Researcher: What surface does the binder cover? The target is a transporter from Eubacteriales, possibly just one domain of it.

Target: MFFYNNQLPPGPPPSYIPKKSKGPELKAIDPGAIRFCRYKFTYIWLENGRSFWVWLIFVGRNSIAGYKWIRGRWRFWGTDIRNIDSFYC

Starting binder, an 89-residue minibinder: DEEIKEFVDELRKLVNKAEKDVNGEPDDNPELPNMKFDLEKIKALKEFIDEFFASLPRKNIKSKKDRKRFKKELKKLQKRIKKIIKKAQ

Predicted structure:
Amino acid sequence: MFFYNNQLPPGPPPSYIPKKSKGPELKAIDPGAIRFCRYKFTYIWLENGRSFWVWLIFVGRNSIAGYKWIRGRWRFWGTDIRNIDSFYC
Amino acid sequence: DEEIKEFVDELRKLVNKAEKDVNGEPDDNPELPNMKFDLEKIKALKEFIDEFFASLPRKNIKSKKDRKRFKKELKKLQKRIKKIIKKAQ
Repeated sequence: MFFYNNQLPPGPPPSYIPKKSKGPELKAIDPGAIRFCRYKFTYIWLENGRSFWVWLIFVGRNSIAGYKWIRGRWRFWGTDIRNIDSFYC
Repeated sequence: DEEIKEFVDELRKLVNKAEKDVNGEPDDNPELPNMKFDLEKIKALKEFIDEFFASLPRKNIKSKKDRKRFKKELKKLQKRIKKIIKKAQ
């Protein structure tokens, strides 16, 4: 079983999970700030409580898409930006 | 539908970069990642496009004409990337 092989992202994500440090005091500063995470490893916290590493290809006004790290593999993934509670890149 | 079109456009830009890298042409697009496509990355891009194409039936696309257009454009990208893979082998 290959953990990451033949994948577009440059490698596996960081092995750590960032602290969720973007509290309420920073939430309204730049609604388009996630666009600076394009082509970077980005940790996503969803409003539903799930969180994971992604590698972003597309950041639009209403949606993002790219790869999600799942058990040693990058897999296609996308979501509506409104589902995102916070992010780190 | 507008954001799906933008995503397809982003995929086209990645295929264009892959073609330029295989042909040894300079990369002059500042929005693309600072990486060079080798055979493994080109195959990964193909797998990403194939997965997006397979996901189209589940996407909320308002117009049947737009859905057919996106399928046609993605099929063109699939054909182009197959040719690029053959050249890179």

Modeller: It covers a face of strands and nearby loops. Binder helix 1 lies over target Y39, F58, A65 and the G60–S63 turn, helix 2 meets Y67 and F76, and the connecting loop touches the target's N-terminal stretch. All structures and binding effects here are computed, not measured. Each variant is compared with the best design so far, the reference.

Researcher: Is A44S, in helix 2, good or bad for binding?

Modeller: Good, by prediction. Serine keeps alanine's contacts with target Q7, L8 and Y67, adding hydrogen bonds to Y67 and the L8 backbone. A small hydroxyl seems to suit these polar neighbours. Binder E47 and E51 also gain salt bridges to target R73 and R75. This becomes the reference.

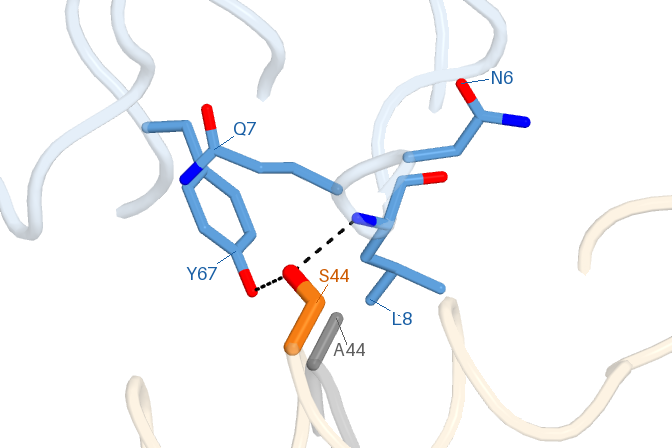
A44S beside target Q7, L8 and Y67, with the old side chain gray, the new one orange and target residues blue. Only one of the repeated predictions is pictured each time, with dashes for its possible hydrogen bonds; the discussion ignores those that don't recur across predictions.

Researcher: Is E3D/S44L harmful or helpful?

Modeller: Harmful, the prediction says. In helix 1, the shorter D3 still bonds to the target's R61–S63 backbone but loses the N62 side chain. L44 gives up serine's hydrogen bonds to rest against target P9, Y67 and W74, and the binder shifts. Either substitution could be responsible.

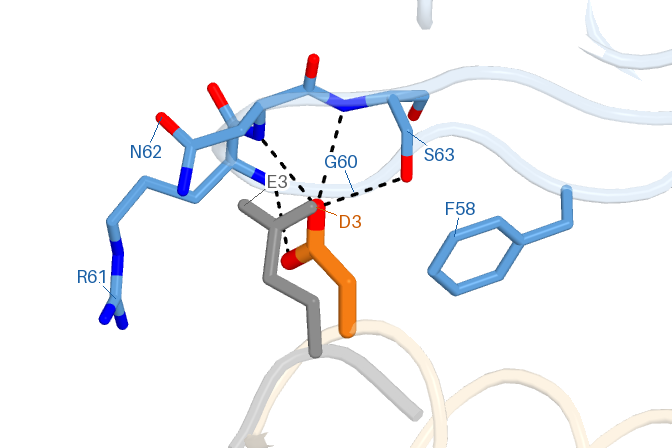
E3D beside target F58 and G60–S63.

Researcher: Weaker or stronger with E2D/M35Q?

Modeller: Predicted to be much stronger. Position 2 goes from grazing target R61 to no steady contact. In the loop, M35 lay against target L8 and W55, whereas Q35 makes a backbone-to-backbone hydrogen bond with N5. The binder repositions, bringing its L14 and K17 against target Q7. The loop may fit better, but neither substitution is tested alone. Both enter the reference.

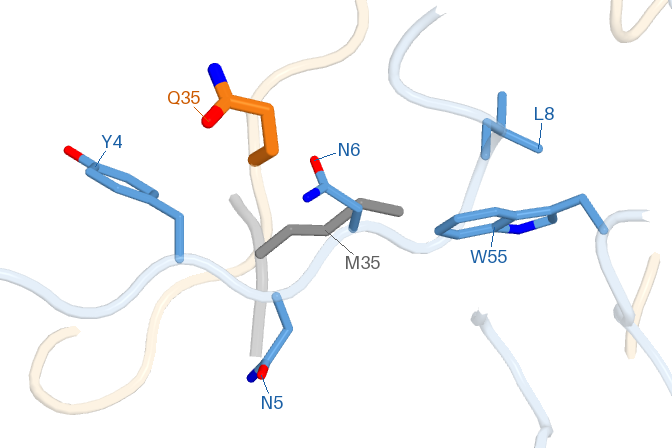
M35Q near target N5, L8 and W55.

Researcher: Does N16K improve on the reference?

Modeller: No, predicted binding is on a par. Neither side chain at this helix 1 position steadily touches the target, so the added charge has no evident partner. N16 stays.

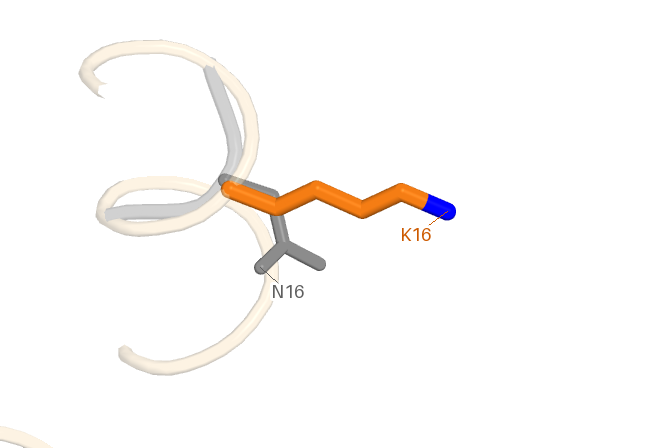
N16K, with no target residue close enough to draw.

Researcher: Does E3V hurt binding?

Modeller: Yes, severely in the prediction, which finds no reliable pose. Binder E3 hydrogen-bonds to the target's R61–S63 backbone and the N62 and S63 side chains. Carboxylates are good acceptors for the backbone NH groups of a turn, and valine has nothing equivalent.

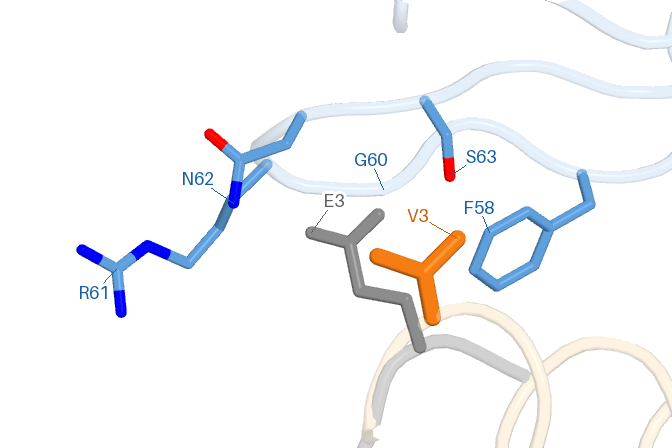
E3V laid onto the earlier pose, beside target F58 and G60–S63.

Researcher: N34D, in the loop: good or bad?

Modeller: Bad, as modelled. Binder N34 touches and hydrogen-bonds to target Q7, while aspartate makes no steady contact. The binder shifts, and its L14 and K17 leave Q7 too. Replacing an amide that can donate hydrogen bonds with a charged acceptor may unsettle this region.

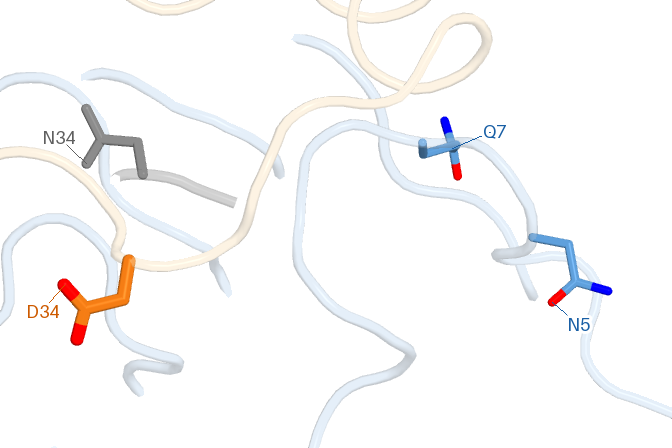
N34D near target N5 and Q7.

Researcher: Would Q35V/E51Q be harmful or helpful?

Modeller: Very harmful, computationally. V35 loses the backbone bond to target N5 and only brushes L8. In helix 2, Q51 keeps its hold on target F76 but, being neutral, loses the salt bridge to R75. The pose changes too, and the blame cannot be divided.

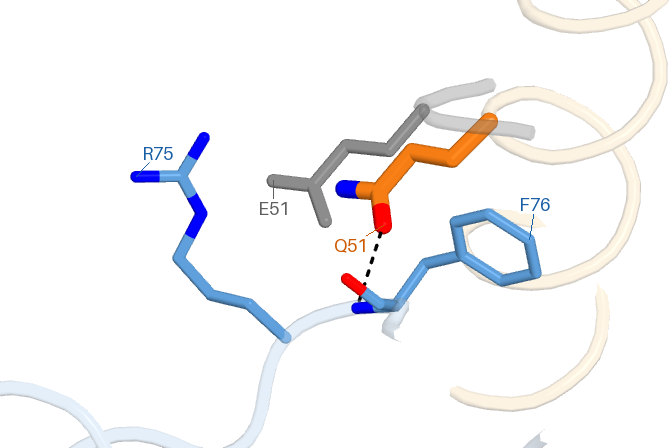
E51Q beside target R75 and F76.

Researcher: Is the binder weaker or stronger with L14G?

Modeller: Far weaker by prediction, with no dependable placement. Binder L14 rests against target Q7. Glycine removes that side chain and is a poor helix former, so the damage may extend to helix 1 itself.

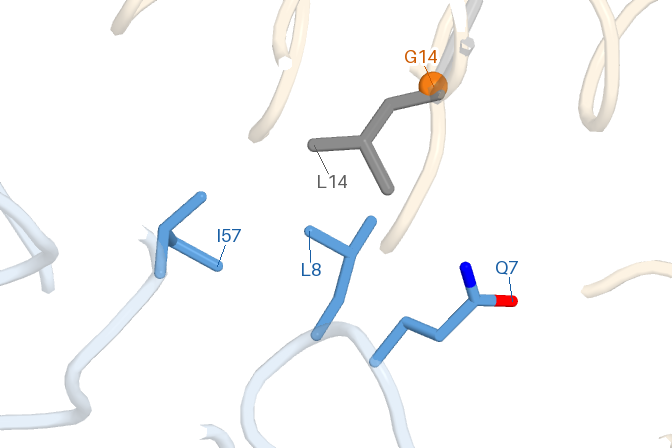
L14G laid onto the earlier pose, near target Q7, L8 and I57.

Researcher: Does F37Y bind better than the reference?

Modeller: No, predicted binding declines. The loop's F37 lies against target Q7 and L8. Tyrosine keeps L8 and hydrogen-bonds to Q7, but binder K17 and N34 lose Q7, and P33 loses its backbone bond to target N5. The hydroxyl may cost more in neighbouring contacts than it adds.

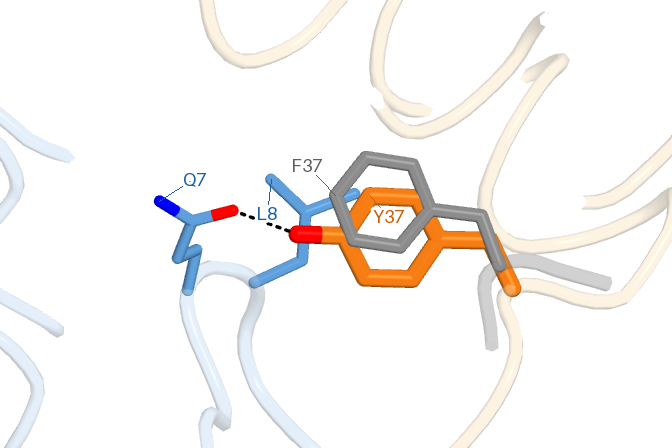
F37Y beside target Q7 and L8.

Researcher: Is E3K damaging?

Modeller: Yes, it is predicted to hurt greatly, leaving no convincing pose. Lysine cannot accept glutamate's hydrogen bonds from the target turn, and it would bring positive charge near R61.

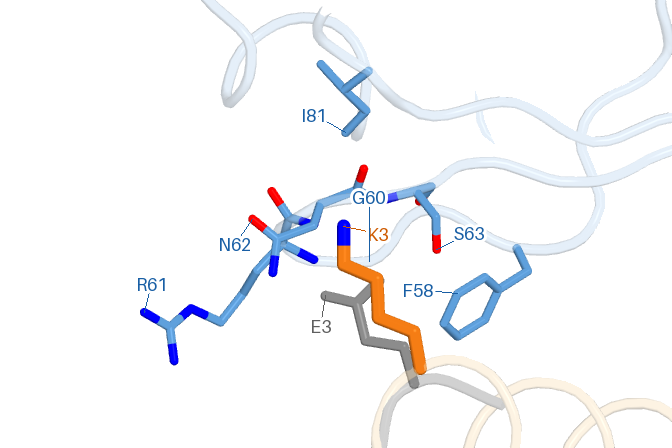
E3K laid onto the earlier pose, near target F58 and G60–S63.

Researcher: Good or bad for binding: F7P?

Modeller: Very bad in the model, with no settled arrangement. Binder F7 covers a hydrophobic patch of target F58, A65 and F76. Proline offers less to cover it and lacks the backbone NH, so it probably also distorts helix 1.

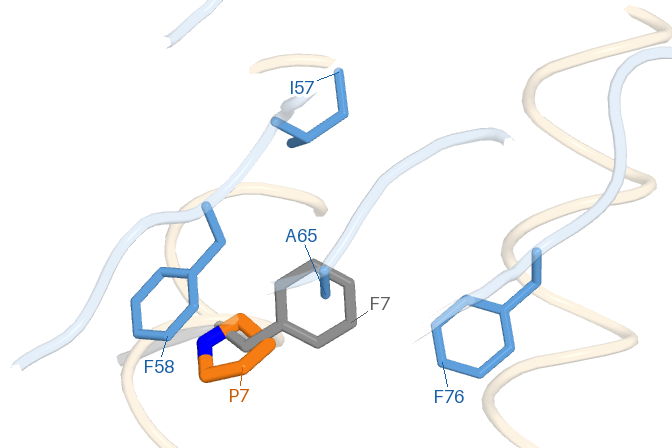
F7P laid onto the earlier pose, near target F58, A65 and F76.

Researcher: Is F37L harmful or helpful?

Modeller: Neither, on the computed evidence. Leucine loses phenylalanine's contact with target Q7 but keeps L8. A nonpolar side chain seems sufficient here, aromatic or not. F37 stays.

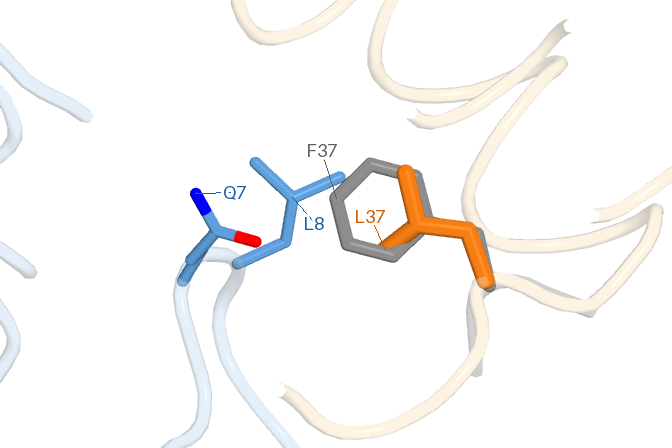
F37L beside target Q7 and L8.

Researcher: Weaker or stronger with F7M?

Modeller: Stronger, as predicted. Methionine keeps target F58 and A65 but releases F76. The binder shifts: its L11 reaches F76 and E10 settles against I57 and F58, although P33 and N34 lose their hydrogen bonds to target N5 and Q7. A flexible, helix-friendly hydrophobe may let the helix seat better. This is the new reference.

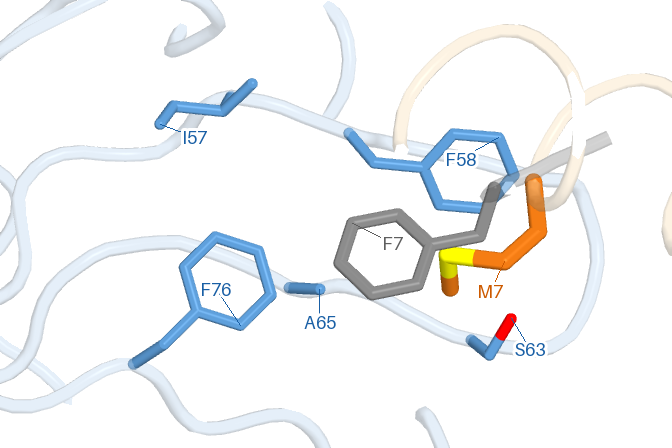
F7M near target I57, F58, A65 and F76.

Researcher: Does L32I improve on that?

Modeller: No, modelled binding is about level. This loop residue trades target F2 and F3 for Y4, apparently one aromatic surface serving as well as another. L32 stays.

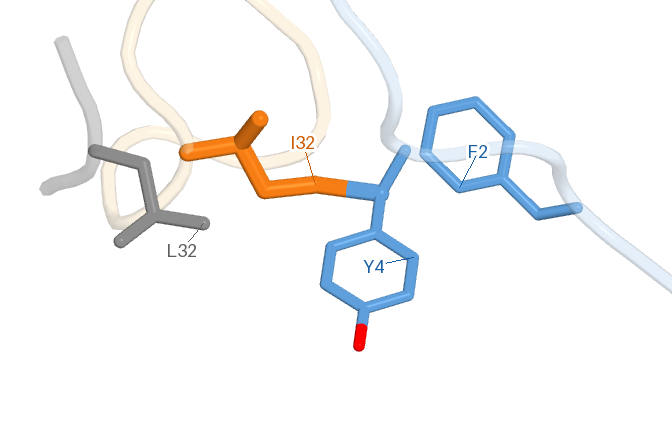
L32I near target F2 and Y4, with the old binder laid onto the new pose.

Researcher: Does S44A/F48R hurt?

Modeller: Yes, badly by prediction, and no trustworthy pose emerges. In the current reference, binder S44 touches target R75 and bonds to the F76 backbone, while F48 lies against F76 and W77. The variant removes the hydroxyl and puts a charge on an aromatic patch. The starting design docks with A44, so I suspect the arginine, though it is not tested alone.

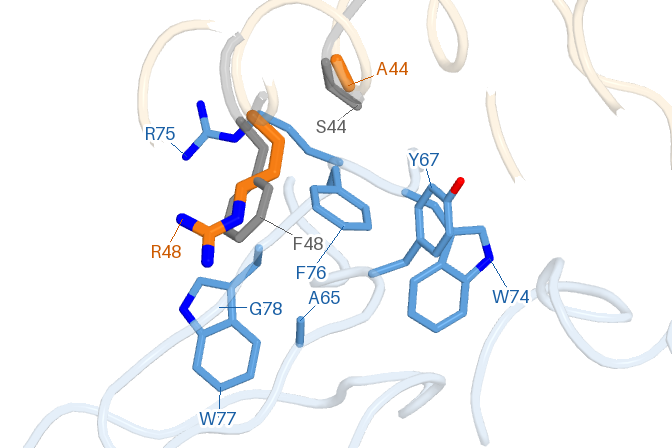
S44A/F48R near target R75, F76 and W77.

Researcher: Is E3I good or bad?

Modeller: Very bad, again with no reliable predicted pose. Isoleucine offers more nonpolar surface than valine, but likewise cannot make glutamate's hydrogen bonds to the target turn.

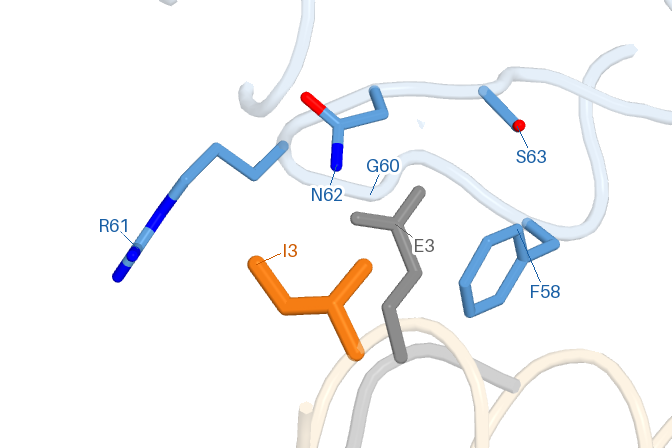
E3I beside target F58 and G60–S63.

Researcher: Harmful or helpful: K17R?

Modeller: Neither, the model suggests. In helix 1, lysine leans on target L8, whereas arginine hydrogen-bonds to the N5 backbone. The exchange seems to balance out, and K17 stays.

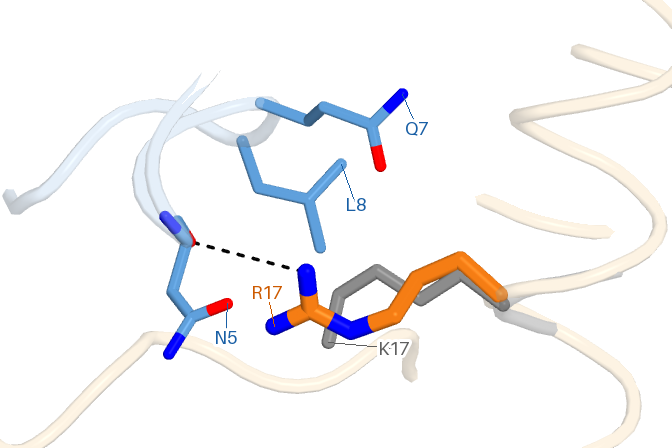
K17R near target N5, Q7 and L8.

Researcher: Is the binder weaker or stronger with D28P/E31H?

Modeller: Neither, in the prediction. These loop positions have no steady target contact before or after, which probably explains the tolerance. The reference is unchanged.

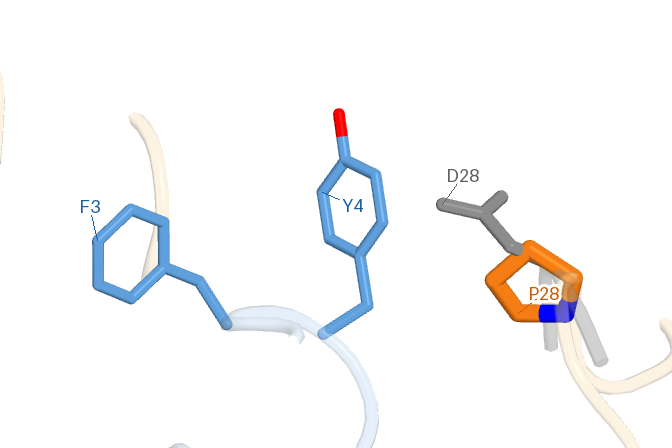
D28P near target F3 and Y4.

Researcher: Which design is best overall?

Modeller: The one carrying E2D/F7M/M35Q/A44S. It is predicted to bind far better than the start, with a confidently modelled interface.

Final binder: DDEIKEMVDELRKLVNKAEKDVNGEPDDNPELPNQKFDLEKIKSLKEFIDEFFASLPRKNIKSKKDRKRFKKELKKLQKRIKKIIKKAQ

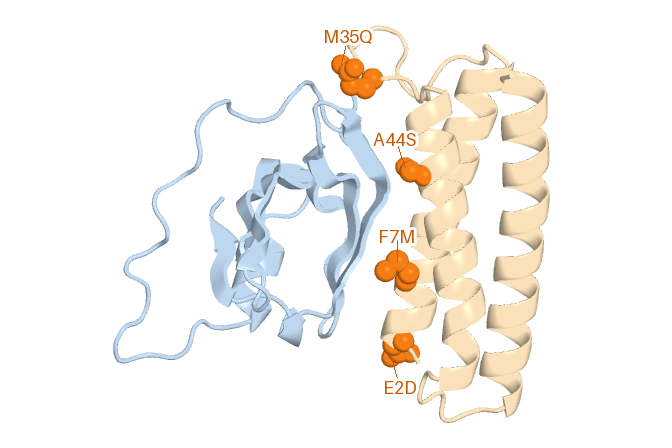
The final complex, with the target pale blue, the binder pale orange and side chains that differ from the start as orange spheres.

Researcher: What does this target want from a binder?

Modeller: The predictions favor glutamate at binder position 3, accepting hydrogen bonds from the target's R61–S63 turn. They favor hydrophobic coverage of target I57, F58, A65, F76 and W77 by binder M7, L11, L14 and F48, with methionine preferred to phenylalanine at 7. Position 44 suits a small hydroxyl, and 37 takes phenylalanine or leucine against target L8. In the final pose, binder E10, E40 and E47 pair with target R38, R73 and R75. Q35, which ends up bonded to the target's P10 backbone, is worth keeping, though its benefit is seen only alongside D2.

They disfavor valine, isoleucine or lysine at 3, proline at 7, glycine at 14, aspartate at 34, tyrosine at 37 and, less certainly, arginine at 48. The substitutions at 16, 17, 28, 31 and 32 make little predicted difference.